Substitutions in a nanobody against an Alteromonadales histidine kinase

Target, a histidine kinase or possibly one domain of it: MEKTVLKSSGQKSESLSPPDLTGKHILVAEDNKINQMLIKAILKSTQAALTIVENGTQAVDAVMHTHFDLILMDIHMPEMDGNEAQRQISKSHADMPVIALTANVMTEDVKGYLAQGFVAHVGKPIDMNNLYQVLARFSTSSEP

Starting binder, a 112-residue nanobody, numbered sequentially: EVQLVESGGGLVQAGGSLRLSCVASGITDSNHIIAWYRQPPGNERDWVATIILGVEDDADSVKGRFTVSRDNAKNTLYLQMNSLEPEDTATYYCWDDQRSIWGQGTLVTVSS

A model of the two together, with the target as the first chain:
């Protein structure tokens, strides 16, 4: 028996508006296939072009050969981790915004990422609204 | 607890179609990531297709031929397989990423 379901069917999750990143090219360094696909799905509505690499070595190489507007960098990757990749990229591309993707979001960990030159962080598991919020800060179209 | 049960496998001639189902019981969150994988005979499991937030992604080897969809009301993930080739012969599994569990698998055999 349907009793008071009229307003329950109207319950929709409020999605934040994705930032407009048209014309922007984001490098994503993430070795986990499911996380790669989640990031692709979240960023589809931003209109950003994406390049996905699987380790820090590939990230450094990609930056040397292609222009990127920002990098989403997983900290824990095989071969070269995200901290080392950020260090190498900063030597040649000091103004490259690099955002850390990390499970370690305690206050002391965050201070560590900022001290290493990451401009922001996003906790795992990756949340759509949080990623949009972080990306809006670095989009030229959303500058206050 | 989450339990995944695949069905719909069988023998089909090359060029044919099959539709696989993965029924997930015990899932209370529609944000569970459930993906299709396959294991060809004598090989490792390979990712096939996933749908996340309404966005489908497929392996290059099946792009254009396979379509993944999800019915949240039935807690079911589907894999529509068209234009099947002998190389598609494999046991097909669904995978729950949050719980790191596999279903039992369903065998697809594509004959030439």
């Amino acid at each position: 028996m349907e009793k008071t379901v009229l307003k329950s069917s109207g319950q929709k999750s409020e999605s934040l508006s994705p930032p407009d990143l048209t014309g922007k090219h984001i490098l994503v360094a993430e070795d986990n296939k499911i996380n790669q696909m989640l990031i692709k799905a979240i960023l589809k509505s931003t209109q950003a072009a994406l390049t996905i690499v699987e380790n820090g070595t590939q990230a450094v190489d990609a930056v040397m050969h292609t222009h990127f507007d920002l990098i989403l960098m997983d900290i824990h990757m095989p071969e070269m981790d995200g901290n080392e990749a950020q260090r190498q990229i900063s030597k040649s591309h000091a103004d490259m915004p690099v955002i850390a993707l990390t499970a370690n979001v305690m206050t002391e960990d965050v201070k560590g990422y900022l001290a290493q030159g990451f401009v922001a962080h996003v906790g795992k598991p990756i949340d759509m609204n949080n990623l949009y919020q972080v990306l809006a800060r670095f989009s030229t179209s959303s500058e206050p | 607890e989450v339990q995944l049960v695949e069905s719909g496998g069988g023998l089909v001639q090359a060029g044919g179609s099959l539709r696989l189902s993965c029924v997930a019981s015990g899932i209370t969150d529609s944000n569970h990531i459930i993906a299709w994988y396959r294991q060809p005979p004598g090989n490792e499991r390979d990712w096939v297709a996933t749908i996340i937030l309404g966005v489908e992604d497929d392996a290059d080897s099946v792009k254009g031929r396979f379509t993944v969809s999800r019915d949240n009301a039935k807690n079911t993930l589907y894999l529509q397989m068209n234009s099947l080739e002998p190389e598609d012969t494999a046991t097909y599994y669904c995978w729950d990423d949050q719980r790191s569990i596999w279903g039992q698998g369903t065998l697809v055999t594509v004959s030439s």

The starting binder sits on a helical stretch of the target, where hydrophobic I34, M37, L38, A41 and I42 lie among the lysines K33, K40 and K44. Binder CDR2 supplies most of the contacts, joined by I33 in CDR1, D97 in CDR3 and framework W47. All structures and effects on binding here come from computation, not experiment.

With T50F, the binder may well bind the target less avidly, by prediction. T50 in CDR2 packs against target M37, whereas the phenylalanine variant has no reliable pose. The ring may be hard to accommodate in this arrangement, and the starting design stays.

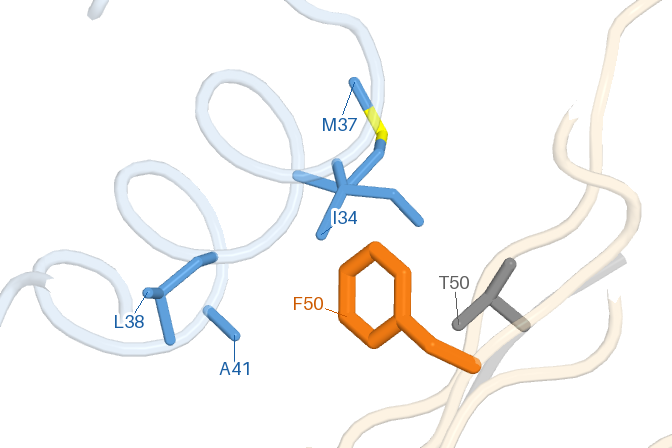
T50F near target I34, M37, L38 and A41, with the old side chain gray, the new one orange and target residues blue. Only one of the repeated predictions is pictured each time, with dashes for its possible hydrogen bonds; the discussion ignores those that don't recur across predictions.

V55I+D97T appears to compromise predicted binding. Binder V55 rests on target A41 and K44, and D97 on I34. One side chain grows and the other loses its charge, but the variant's placement is too uncertain to say which matters.

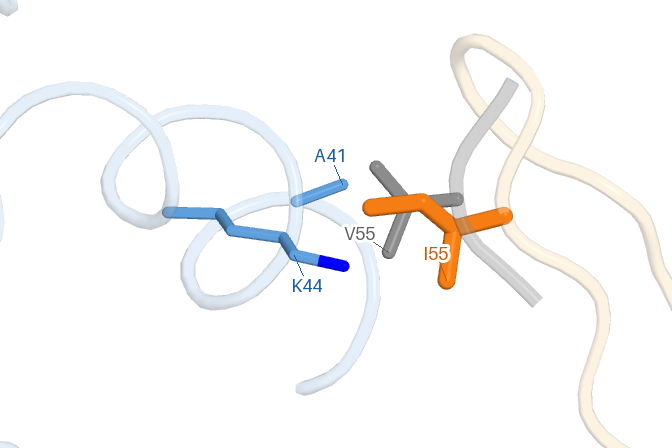
V55I beside target A41 and K44.

For A35N+L53A, the computed call is unfavorable. A35 in CDR1 only grazes target I34, while L53 in CDR2 covers A41 and I42. Adding an amide and stripping a hydrophobic side chain could each hurt against such nonpolar partners; no dependable pose emerges.

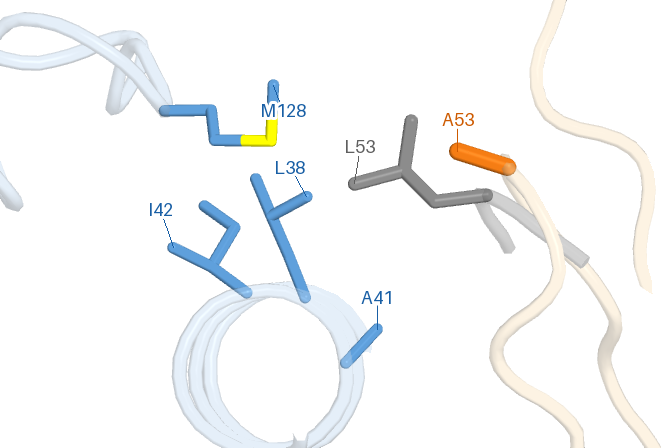
L53A laid onto the earlier pose, with target L38, A41, I42 and M128.

The I33V variant is predicted to perform worse than the best design so far, still the starting one. Binder I33 leans on target I34. Removing a single methyl group leaves the complex poorly defined, suggesting that the starting fit has little margin.

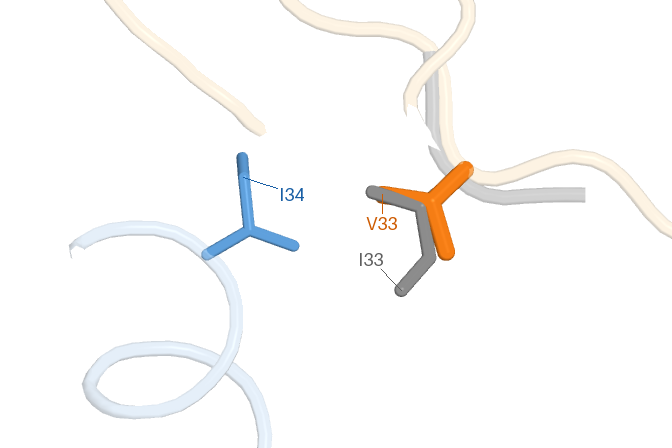
I33V laid onto the earlier pose, with target I34.

With T50S+I52L, the binder is expected to bind less avidly. Binder T50 touches target M37, and I52 spans M37, L38 and A41. Both substitutions are conservative, yet both remove the branch near the backbone, and the model can no longer place the binder securely.

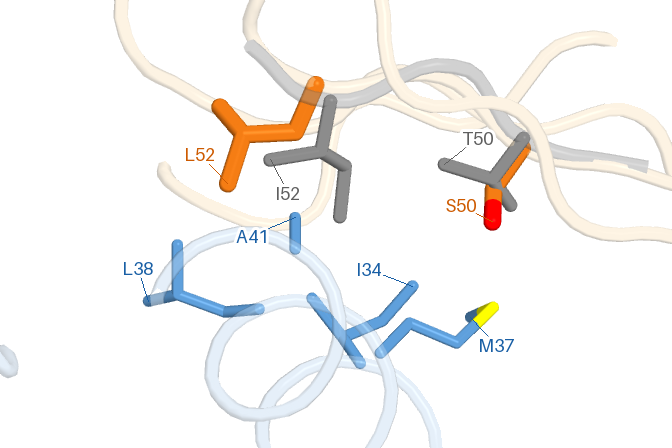
T50S+I52L laid onto the earlier pose, with target I34, M37, L38 and A41.

I52E appears to weaken modelled binding. It puts a carboxylate where isoleucine meets three nonpolar target side chains. Shedding water from a charge with no partner is costly, which may explain why no convincing pose results.

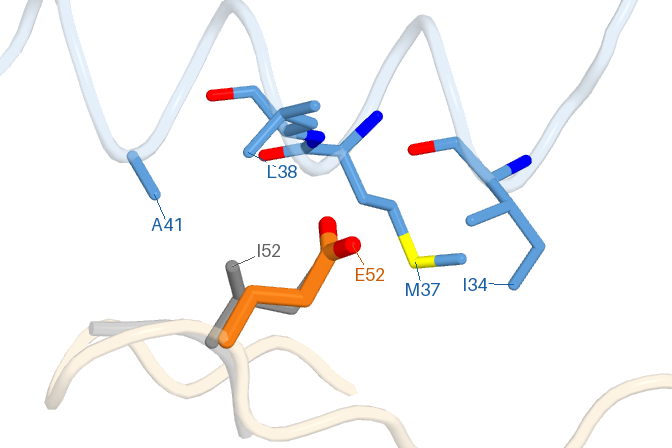
I52E laid onto the earlier pose, with target I34, M37, L38 and A41.

The prediction for I52T+L53R+D57M is unfavorable. Two hydrophobic CDR2 residues on the target helix turn polar or charged, and binder D57, which packs on target M37, gives up the charge behind its salt bridge to K40. The unresolved pose cannot separate these effects.

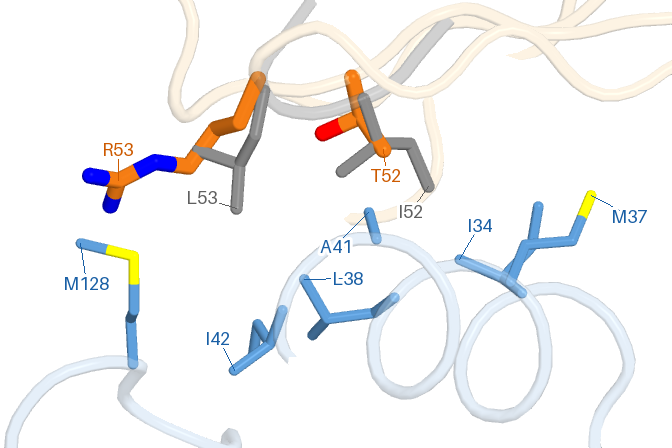
I52T and L53R laid onto the earlier pose, with target I34, M37, L38, A41, I42 and M128.

The L53I variant fares worse in the model than the best design so far. Isoleucine matches leucine in size and hydrophobicity, yet the binder's position becomes uncertain. Side-chain shape may therefore matter over target A41 and I42.

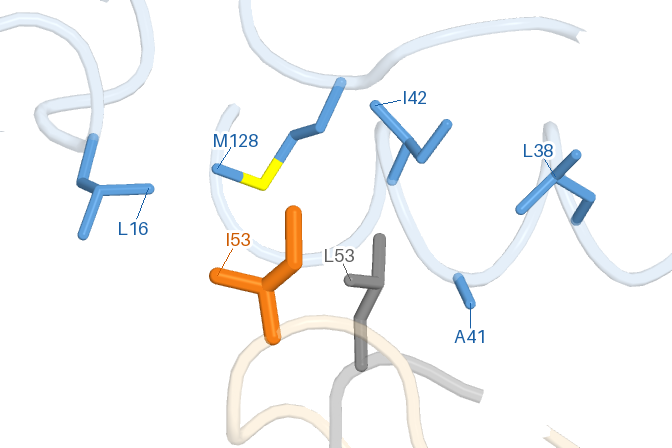
L53I among target L16, L38, A41, I42 and M128.

With A35I+V55P+D97F, less avid binding is predicted. Binder positions 35 and 97 both gain bulk beside target I34, while proline constrains the CDR2 backbone next to A41 and K44. Lacking a trustworthy pose, the trial judges none of them individually.

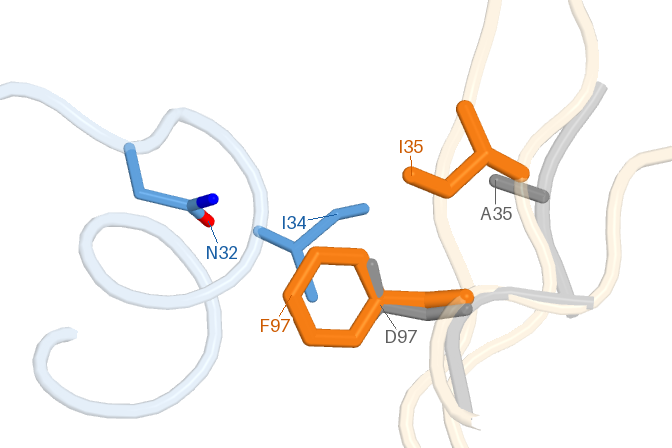
A35I and D97F laid onto the earlier pose, with target N32 and I34.

L53V+V55E appears to compromise computed binding. Valine shortens the side chain over target A41 and I42, and glutamate brings a negative charge near K44. The complex is too ill-defined to show whether those charges pair.

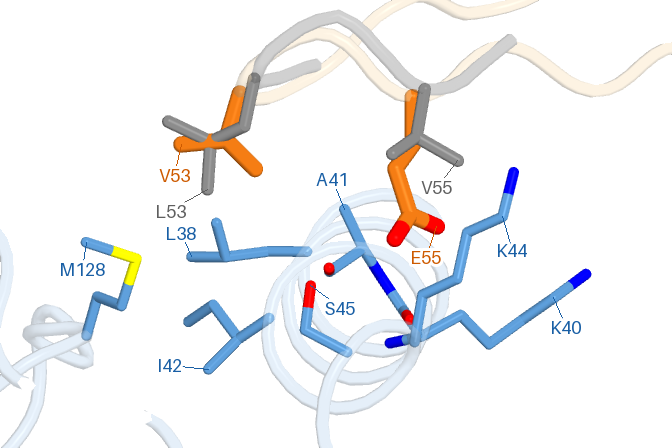
L53V+V55E laid onto the earlier pose, with target L38, K40, A41, I42, K44, S45 and M128.

For D97A, the modelled call is unfavorable. Alanine removes the CDR3 carboxylate that lies against target I34, and the binder finds no settled position. Simply clearing charge from this hydrophobic neighbor is apparently not enough.

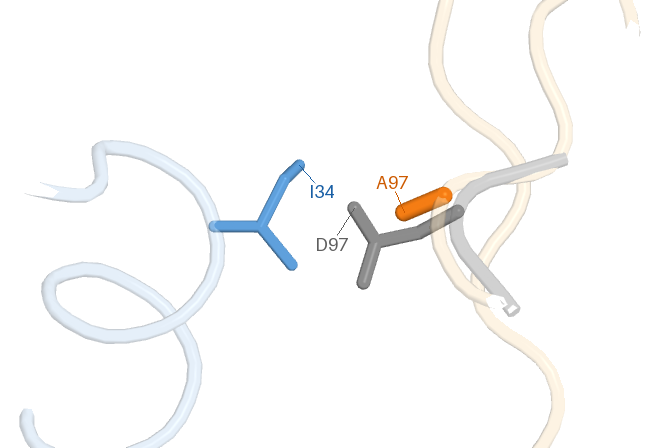
D97A laid onto the earlier pose, with target I34.

The I33T+T50Y+D57Y variant is predicted to trail the best design so far. It makes the binder's contact with target I34 more polar, brings two rings toward M37 and removes the charge paired with K40. No credible pose remains to assign the loss.

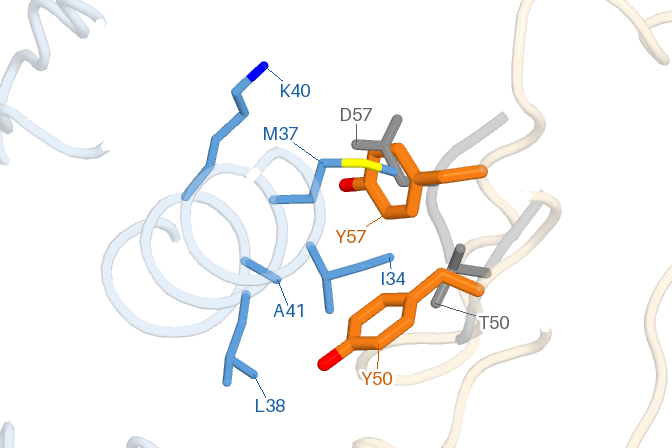
T50Y and D57Y with target I34, M37, L38, K40 and A41.

With D57E+D97T, the binder may well bind less avidly in the model. Glutamate keeps the charge facing target K40 but extends it, and threonine replaces aspartate against I34. The pose is again doubtful, and the starting design stands.

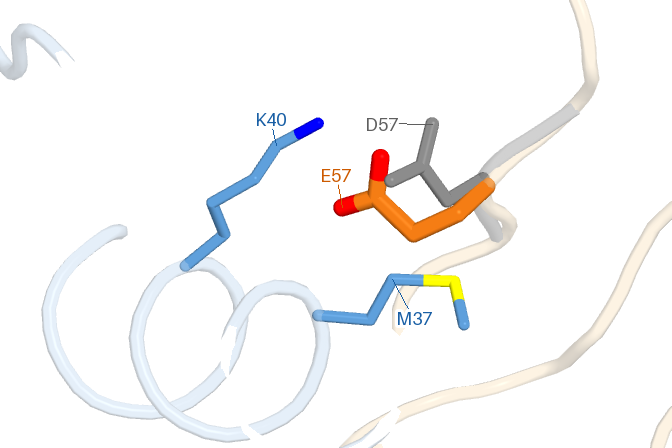
D57E laid onto the earlier pose, with target M37 and K40.

D97Y appears to boost predicted binding greatly. Where aspartate meets only target I34, tyrosine packs against I34, N35, L38 and P125, and hydrogen-bonds to N35 and the backbone of I126. A large ring with a polar tip plausibly anchors CDR3 by bridging the helix and the neighboring target loop, as alanine or threonine could not.

Elsewhere, binder I33 leaves target I34, and binder D57 switches its salt bridge from target K40 to K33. The gain survives these changes, and D97Y is carried forward.

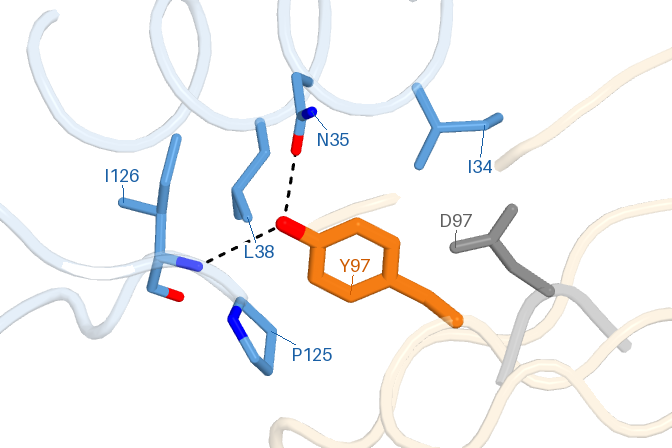
D97Y with target I34, N35, L38, P125 and I126.

For T50I+Y97L, the computed call is strongly unfavorable. Binder T50, now against target I34 and M37, loses its hydroxyl, and leucine has neither the reach nor the hydrogen-bonding group of Y97. The binder no longer docks reliably. Losing the tyrosine is the likelier cause, though the trial does not isolate it, and the D97Y design stays.

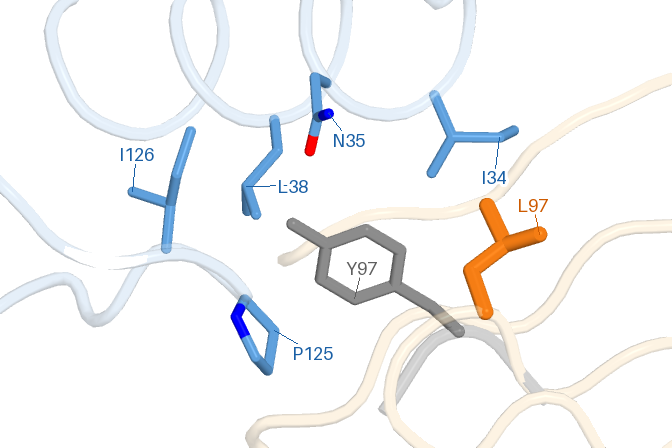
Y97L laid onto the earlier pose, with target I34, N35, L38, P125 and I126.

The A35V+V55E+D57W variant is predicted to outperform the best design so far. Binder V35 packs on target I34, which alanine only brushes. E55 turns a glancing contact with target M37 and K44 into packing and a salt bridge with K44. W57 gives up aspartate's salt bridge to target K33 but lies across M37 and K40, where its broad ring suits both methionine and the hydrocarbon stem of lysine.

The credit is shared, and all three are carried forward. V55E also appears in an earlier losing trial, but with L53V and without Y97, so context may decide its value.

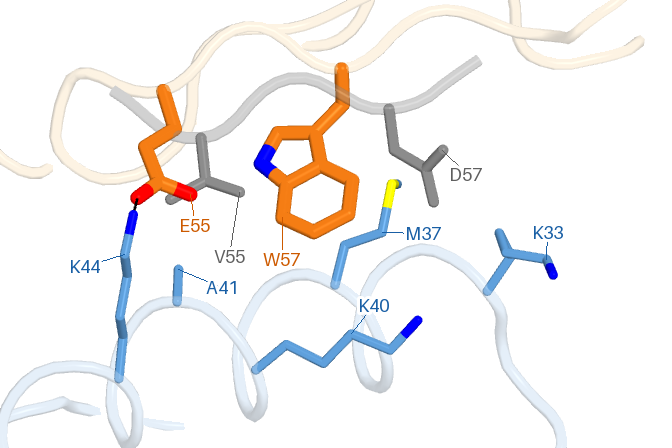
V55E and D57W with target K33, M37, K40, A41 and K44.

With T50F+S100N, the binder may well bind more avidly, by prediction. T50 by now scarcely reaches target M37, whereas F50 packs on L38 and A41. Binder position 100 in CDR3 makes no lasting target contact before or after, although an indirect effect cannot be excluded.

The pose shifts: binder N31 gains target L16, and binder I33 trades L38 for I42 and M128. Binder W47 leaves target K33, and binder I52 leaves M37. T50F alone lowers predicted binding in the starting design, so the ring perhaps fits only when the other substitutions support this new seating. Both substitutions are kept.

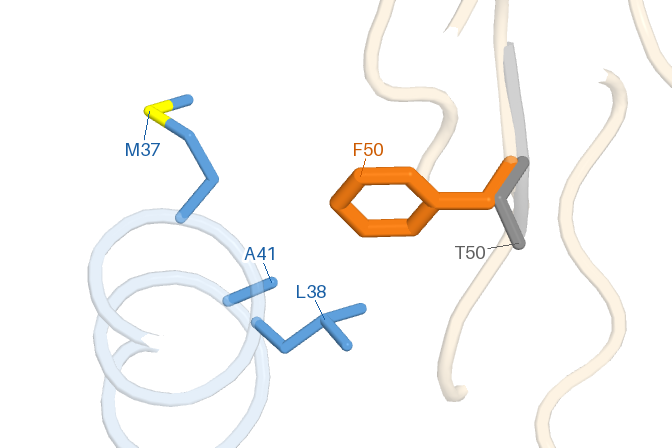
T50F with target M37, L38 and A41, the old binder laid onto the new pose.

The overall best design is A35V+T50F+V55E+D57W+D97Y+S100N, with a confidently modelled interface and far better predicted binding than the start.

Final binder: EVQLVESGGGLVQAGGSLRLSCVASGITDSNHIIVWYRQPPGNERDWVAFIILGEEWDADSVKGRFTVSRDNAKNTLYLQMNSLEPEDTATYYCWDYQRNIWGQGTLVTVSS

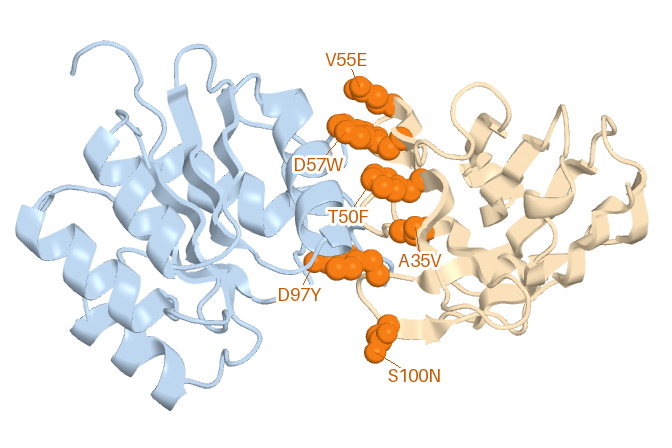
The final complex, target pale blue and binder pale orange, with side chains that differ from the start as orange spheres.

Against this target, the predictions favor above all a tyrosine at binder position 97, the one substitution shown to help alone. It ends up on target L38, P125 and I126, and both it and binder Q98 hydrogen-bond to the I126 backbone. Along the target helix they favor aromatic cover: binder W47 on I34 and M37, F50 on L38 and A41, and W57 on M37, K40, A41 and K44, with binder E55 supplying a negative charge for K44. Hydrophobic binder I33 covers target I42 and M128, and L53 covers L16 and Y132.

The predictions disfavor small side chains at binder position 97 and, at least in the starting pose, a charge at 52 or even the close replacements I33V and L53I. They also suggest that phenylalanine at 50 and glutamate at 55 depend on their surroundings, since both appear in improved designs only with Y97 in place.